User: The target is a TLDc domain-containing protein from flowering plants (Mesangiospermae), possibly just one domain of it. What site does this 80-residue minibinder face?

Target: MSIHGRSQGPTSLRSCPGSGQNFGKELKCCYRATIDGFSATNFHQCCDFKGPCVIIGYTNNSFKFGAFNPEGYRSTDDYYETFDAFLFYWIENKTDPIILPKVGGSGAALFDYARGGPQFGADGLLIGPPLAPVMGGFAGPDTNSGVGDLRQAKSRLGLSYAKREDGKESIFGDESRATIEEVEVFCSPKIASLY

Starting binder: MAKRKRRPVVISRETMSLEEARRRYPDGEYADVDDESLSPPSYSAVFMFRDEQGRLTLGFLNPDGTVAVQTFRFEELEED

Predicted starting complex, target first:
């Protein structure tokens, strides 16, 4: 059946253009998961080749967090070495986020997962990691499990990225996993040109 | 490529109106804050600026319409 769904709606600034004809002129909200879709395919269609980006996430517990990717996305399935990437989060009633820098000795600060969403380090923050068919990992019988779902996120701090100031080992606090209600990505090709 | 460890250090925090942010950072890149794609009403990135020294400035929209502006310097870490 031909898909005439929301992804084929009217052209908008939030749509994921196939060509980047207006490079680097303005900060773009290139992706909103609630509009563009939660699959990693949707994420990469919107975010690839748009330059450095800021990612803002919202959990179903009203927790807000984010990350800065100074390399951008290109769906390379490879790690990138940088110490300019960082995570951040907000505590209640504070307007300034708290920064979590890269701290591990591994050079892998970012993984540009073609079939997954944003991944910071091997373990620091994973949004929409792809499900693999693993016997004990509960990938399930879903034959589409090779494409990540950005409704699912994981975090383990202290290895690649710093622990929270309160000592917690997940950006989400006491739980290593979170359900994501929204992801926004703001891309800036102009910032990339300054490197 | 250099493998020196660095961390972002916040060197300034300021709350200002969007109009003041545009005056202070005229070369910044600004999202269209009237675009409904920037709802939810708080903490969305609304501008970015990086200077030639590599400092990054980010602006986040607050619920009251002001912008939380932070500037980061990336400092080399001592080996540990």
């Amino acid at each position: 059946m031909s898909i005439h769904g929301r992804s084929q709606g009217p052209t908008s600034l939030r749509s994921c253009p196939g060509s980047g004809q207006n490079f680097g002129k303005e900060l773009k909200c290139c992706y909103r998961a609630t509009i563009d879709g939660f699959s990693a395919t949707n994420f990469h269609q919107c975010c690839d080749f748009k330059g450095p980006c800021v990612i803002i996430g919202y959990t179903n517990n009203s927790f807000k967090f984010g990350a800065f990717n100074p390399e951008g996305y290109r769906s390379t399935d490879d790690y990138y070495e940088t110490f300019d990437a960082f995570l951040f989060y907000w505590i209640e009633n504070k307007t300034d986020p708290i920064i979590l820098p890269k701290v591990g000795g591994s050079g892998a600060a970012l993984f540009d997962y073609a079939r997954g969403g944003p991944q910071f380090g091997a373990d620091g923050l994973l949004i929409g990691p792809p499900l693999a068919p693993v016997m004990g990992g509960f990938a399930g019988p879903d034959t589409n499990s090779g494409v990540g779902d950005l409704r699912q996120a994981k975090s383990r701090l202290g290895l690649s990225y710093a622990k929270r100031e309160d000592g917690k080992e997940s950006i989400f606090g006491d739980e290593s996993r979170a359900t994501i209600e929204e992801v926004e990505v703001f891309c800036s090709p102009k910032i990339a040109s300054l490197y | 490529m250099a493998k020196r460890k660095r961390r972002p250090v916040v060197i300034s925090r300021e709350t200002m109106s969007l109009e003041e942010a545009r005056r202070r950072y005229p070369d910044g890149e600004y999202a269209d804050v009237d675009d409904e794609s920037l709802s939810p009403p708080s903490y969305s990135a609304v501008f970015m600026f990086r200077d030639e020294q590599g400092r990054l400035t980010l602006g986040f929209l607050n619920p009251d319409g002001t912008v939380a502006v932070q500037t980061f310097r990336f400092e080399e870490l001592e080996e540990d």

Expert: It faces strands rich in aromatic and aliphatic residues, loops carrying several charges, and a helix near the C-terminus. Every structure and binding effect here is a computational judgement, not a measurement. Each mutant is built on, and compared with, the best design so far, the incumbent.

User: Binder Arg7 rests on target Pro101, and binder Asn62 on target Thr95. If we introduce Arg7Glu and Asn62Gln, should we expect improvement?

Expert: No, expect no meaningful change, so the incumbent stays. Glu7 grazes target Phe83 and Pro101, Gln62 keeps the Thr95 contact, and binder Ala45 leaves target Phe186. Both substitutions seem tolerated.

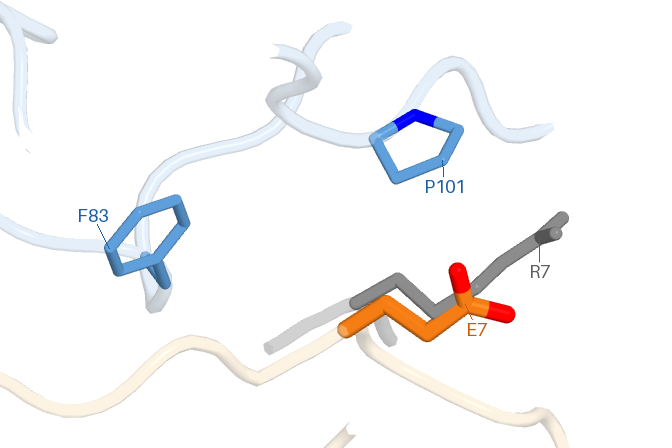
Arg7Glu is shown by target Phe83 and Pro101, with the old side chain gray, the new one orange and target residues blue. Each close-up shows one of several predicted models, with close polar atoms joined by dashes; only those that persist from model to model count as bonds in the text.

User: Binder loop residue Glu29 touches target Leu27 and Lys190 and hydrogen-bonds to Ser188. Binder strand residue Arg50 meets target Ile191 and hydrogen-bonds to Tyr195. Is binding lower or higher after Glu29Asp and Arg50Thr?

Expert: Higher, by prediction, and both carry forward. Asp29 only brushes target Lys28, while Thr50 keeps arginine's contacts and adds target Leu194. A compact, uncharged residue may suit that hydrophobic helix face, though neither mutation is tested alone.

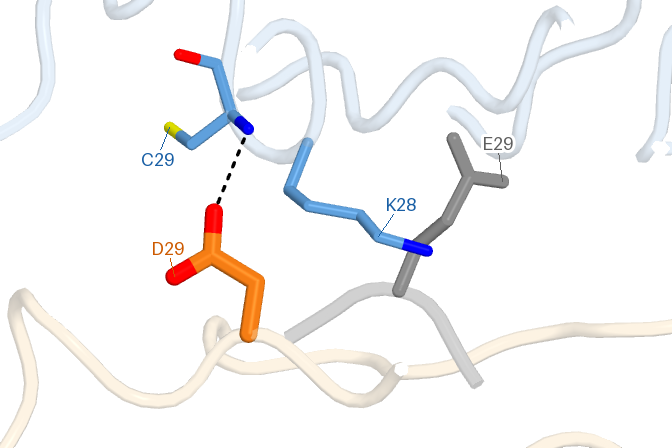
Glu29Asp appears near target Lys28 and Cys29, with the old binder laid onto the new pose.

User: In the binder's loops, Ala31 has no steady partner and Ser44 hydrogen-bonds to target Glu184. Would a mutant with Ala31Met and Ser44Val beat the incumbent?

Expert: Probably not; it is predicted to fall far short. Met31 reaches target Leu27, Cys29 and Phe186, and Val44 meets target Ile56, Tyr58 and Trp90. But the binder shifts, losing the hydrogen bonds from its positions 44 and 50. The added hydrophobic contact apparently cannot compensate.

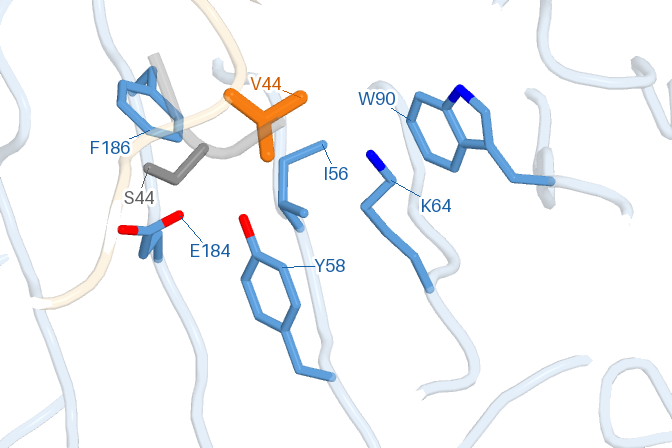
Ser44Val is shown among target Ile56, Tyr58, Trp90 and Glu184.

User: Binder Asp34 makes no lasting contact, while Phe74, on the binder's fourth strand, lies against target Asp84 and Phe86. Do Asp34Glu and Phe74Gln hurt or help?

Expert: They hurt predicted binding badly. The mutant cannot be placed reliably, so its contacts are unknown. Replacing an aromatic partner of target Phe86 with a polar amide is a plausible cause.

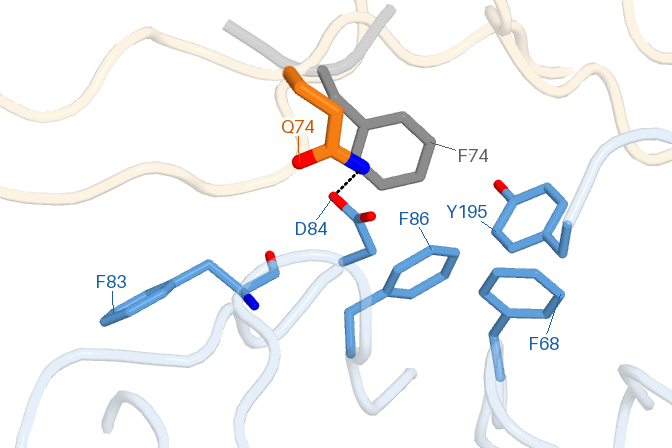
Phe74Gln is shown with target Phe68, Asp84 and Phe86.

User: Binder Asp27 just grazes target Lys190. Should we expect improvement from Asp27Glu with Phe74Leu, which replaces the same ring beside target Phe86?

Expert: No, expect a steep decline. No dependable bound arrangement emerges. Leucine is hydrophobic, so position 74 may need the ring's size or flatness too, although Glu27 could share the blame.

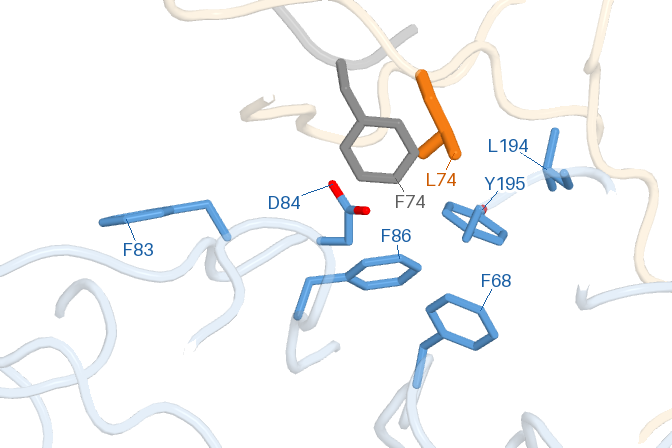
Phe74Leu is shown with target Asp84, Phe86 and Tyr195.

User: Binder Arg13 leans on target Asp96, and binder Asp29 skims target Lys28. Is binding lower or higher after Arg13Phe and Asp29Ser?

Expert: Much lower, the prediction says, and the binder's placement is uncertain. Removing a positive charge beside target Asp96 could matter, but the two effects cannot be separated.

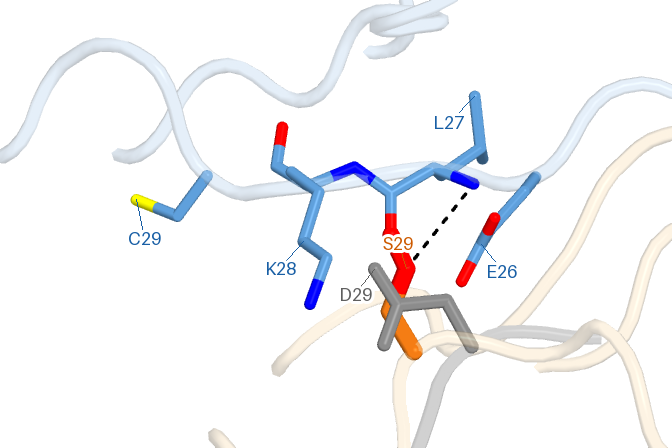
Asp29Ser is shown beside target Glu26, Leu27, Lys28 and Cys29.

User: Binder Asp27 brushes target Lys190, binder Tyr30 has no steady partner, and binder Ser44 bonds to target Glu184. Would Asp27Asn, Tyr30Phe and Ser44Ala together beat the incumbent?

Expert: Probably not; the mutant is expected to fall short. Asn27 makes a backbone hydrogen bond to target Lys190, Phe30 pairs backbones with target Leu27, and Ala44 touches target Ile56. However, binder Thr50 loses target Ile191 and its bond to Tyr195. Alanine, like valine, lacks serine's hydroxyl, which may contribute.

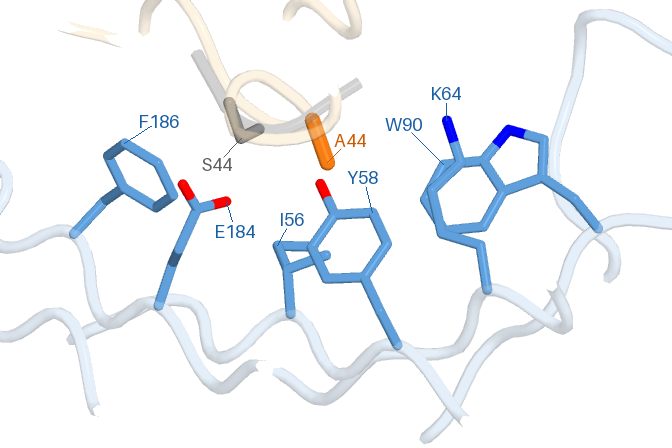
Ser44Ala is shown among target Ile56, Tyr58 and Glu184.

User: Arg6, on the binder's first strand, forms a salt bridge with target Asp84, and binder Phe74 covers target Asp84 and Phe86. Do Arg6Ser and Phe74Arg hurt or help?

Expert: They hurt modelled binding severely, leaving no trustworthy placement. Either loss could matter, but glutamine, leucine and arginine at position 74 all accompany large declines, which points toward the ring.

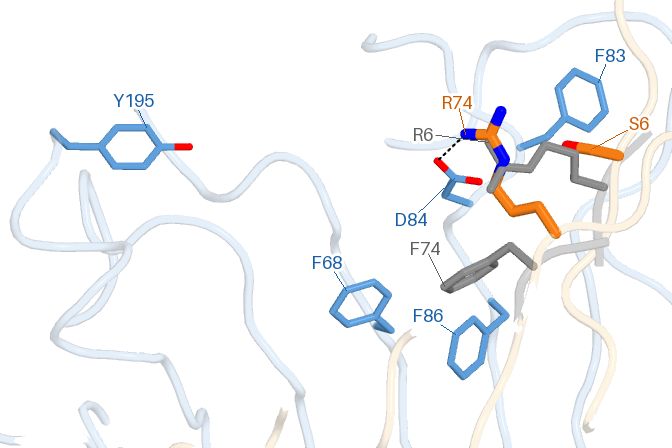
Phe74Arg and Arg6Ser are shown with target Phe83, Asp84 and Phe86.

User: On the binder's strands, Val46 touches target Phe186, Gln70 hydrogen-bonds to target Asp96 and rests on Pro97, and Phe72 meets target Phe86 and Ile99. Should we expect improvement from Val46Asp, Gln70Arg and Phe72Arg?

Expert: No, expect a sharp decline, with the complex too uncertain to read. Putting charges against two hydrophobic patches is probably costly, since charged groups prefer water.

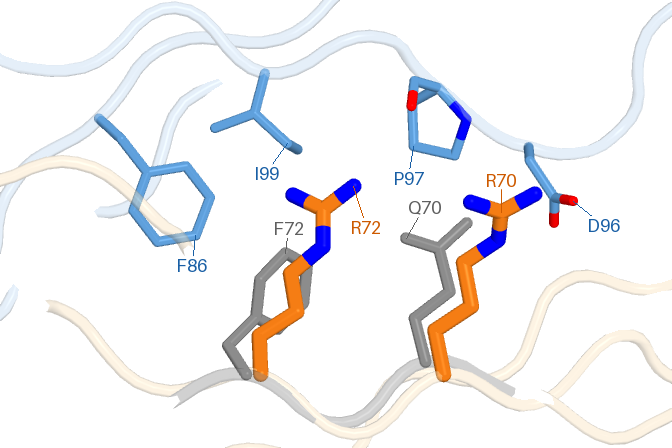
Gln70Arg and Phe72Arg appear by target Phe86, Asp96, Pro97 and Ile99, with the mutant laid onto the earlier design's pose.

User: Binder Val10 lightly touches target Ile99, as binder Asp27 does target Lys190. Is binding lower or higher after Val10Thr and Asp27Asn?

Expert: Lower, as computed. Thr10 has no stable contact, Asn27 again makes its backbone bond, and binder Thr50 loses target Tyr195. Both mutants containing Asn27 thus lose contacts at Thr50, a suggestive link without proof.

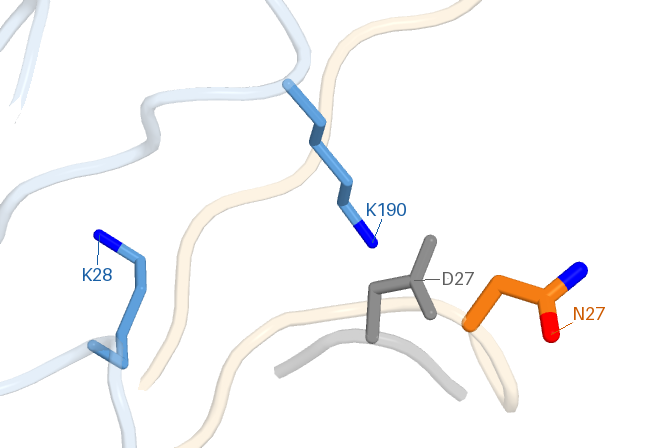
Asp27Asn is shown near target Lys28 and Lys190.

User: Binder loop residue Ser39 has no regular partner. Binder Thr50 sits on target Ile191, Leu194 and Tyr195, hydrogen-bonding to the tyrosine. Would Ser39Glu with Thr50Leu beat the incumbent?

Expert: Most likely, yes, according to the prediction, and both are kept. The binder shifts, Glu39 grazes target Arg32, and Leu50 holds the same helix residues without that hydrogen bond. Hydrophobic fit there may be worth more than the bond.

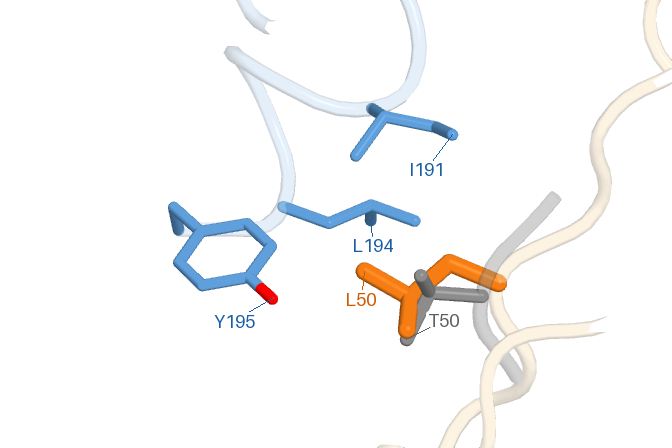
Thr50Leu is shown against target Ile191, Leu194 and Tyr195.

User: Binder loop residues Tyr43 and Ala45 both touch target Phe186, with Tyr43 also on target Cys29. Binder strand residue Phe49 skims target Ile191. Do Tyr43Arg, Ala45Val and Phe49Asp hurt or help?

Expert: They help predicted binding, giving a new incumbent with a shifted pose. Val45 reaches target Leu27, Ile56 and Phe186, Asp49 forms a salt bridge with target Lys190, and binder Asp29 bonds to that lysine's backbone. Arg43 keeps target Phe186 and bonds through its backbone to Glu184. These gains seem to outweigh placing Arg43 near positively charged target Arg32 and losing a salt bridge between binder Arg13 and target Asp96.

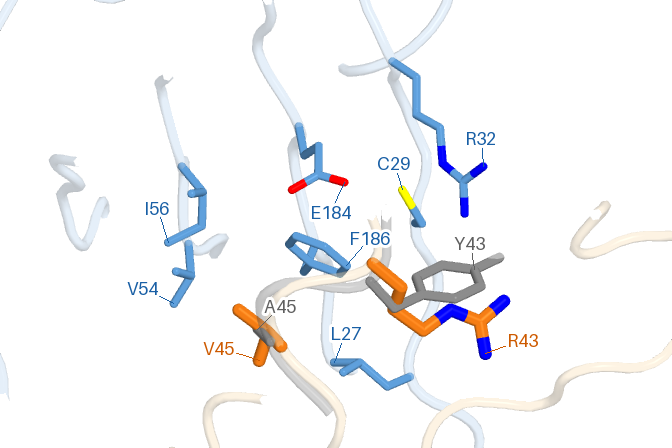
Tyr43Arg and Ala45Val are shown among target Leu27, Arg32, Ile56, Glu184 and Phe186.

User: In the binder's loops, Asp32 lies near the similarly charged target Glu26, and Ser42 hydrogen-bonds to target Glu184. Should we expect improvement from Asp32Pro and Ser42Gly?

Expert: Yes, improvement is expected, and both carry forward. Pro32 brushes target Glu26 and Leu27, while Gly42 bonds to target Glu184 through its backbone. Relief of charge repulsion is a plausible reason, though either mutation could also favor a useful loop shape.

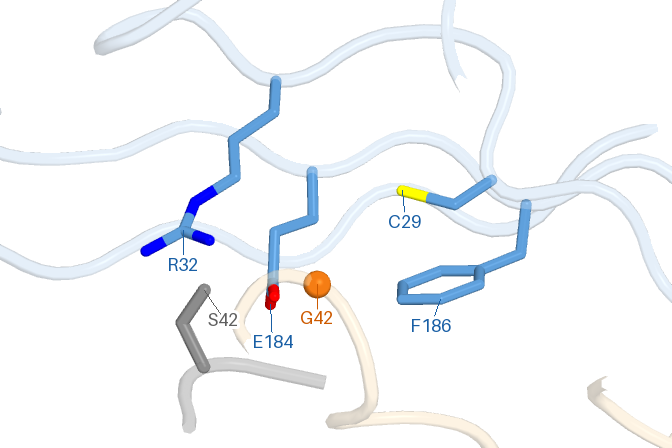
Ser42Gly appears near target Arg32, Glu184 and Phe186, with the old binder laid onto the new pose.

User: Binder Lys5 touches target Phe83 and Gly105. Binder Leu50 covers target Ile191, Leu194 and Tyr195, and binder Gln70 bonds to target Asp96. Is binding lower or higher after Lys5Leu, Leu50Asp and Gln70Phe?

Expert: Far lower, as modelled. Leu5 retains only target Phe83, and Phe70 rests on target Asp96 and Pro97 without the hydrogen bond. Asp50 gains a salt bridge to target Lys190 but gives up Ile191 and Tyr195, probably a poor trade on this hydrophobic face.

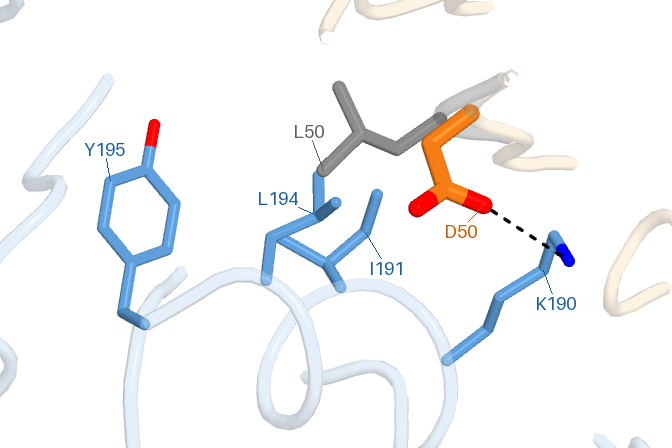
Leu50Asp is shown with target Lys190, Ile191, Leu194 and Tyr195.

User: Binder Pro32 grazes target Glu26 and Leu27, binder strand residue Phe60 nestles against target Phe88, Trp90 and Pro97, and binder Phe74 meets target Asp84 and Phe86. Would Pro32Ser, Phe60Met and Phe74Val beat the incumbent?

Expert: Probably not; the computed result is far worse, with no reliable bound position. Two aromatic rings disappear together, and the earlier declines suggest that losing Phe74 could suffice.

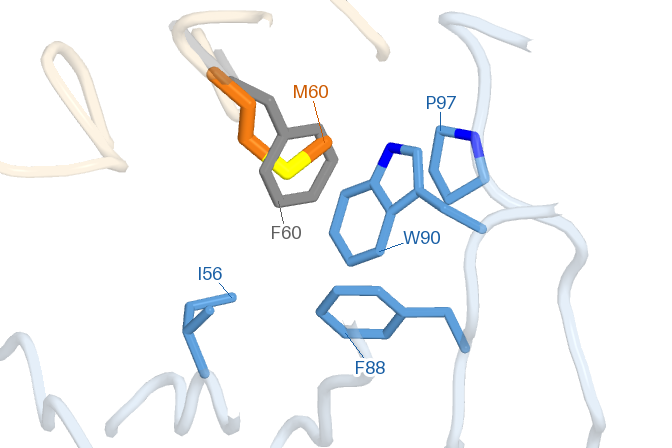
Phe60Met is shown among target Ile56, Phe88, Trp90 and Pro97.

User: Which design is best overall?

Expert: The incumbent carrying Glu29Asp, Asp32Pro, Ser39Glu, Ser42Gly, Tyr43Arg, Ala45Val, Phe49Asp and Arg50Leu, the last by way of threonine. It is predicted to bind far better than the start, with a confidently modelled interface.

Final binder: MAKRKRRPVVISRETMSLEEARRRYPDGDYAPVDDESLEPPGRSVVFMDLDEQGRLTLGFLNPDGTVAVQTFRFEELEED

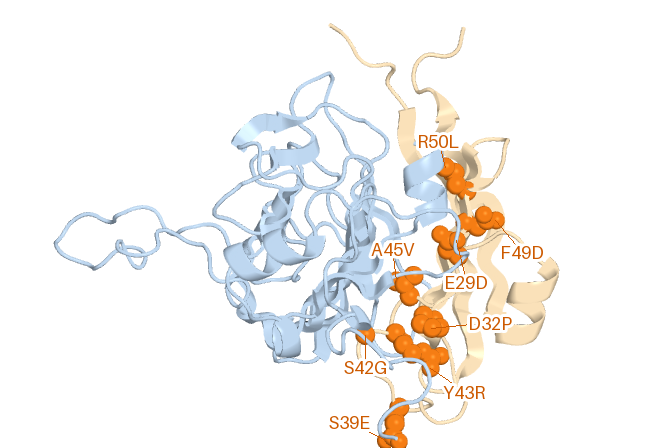
The final complex shows the target in pale blue and the binder in pale orange, with side chains that differ from the start as orange spheres.

User: What does this target want from a binder?

Expert: The predictions favor a hydrophobic core: binder Phe72 and Phe74 on target Phe86, binder Phe60 on target Phe88 and Trp90, binder Val45 and Met48 around target Leu27 and Phe186, and binder Leu50 on the target helix. Around it they favor matched polar groups: binder Arg6 with target Asp84, binder Asp27, Asp29 and Asp49 near target Lys25 or Lys190, binder Ser44 with target Glu184, and binder Arg13 and Gln70 by target Asp96.

They argue against replacing binder Phe74, removing the hydroxyl at 44, putting charges at the hydrophobic positions 46, 50 and 72, or leaving an acid beside target Glu26. Since every mutant combines mutations, each single-position preference remains an inference.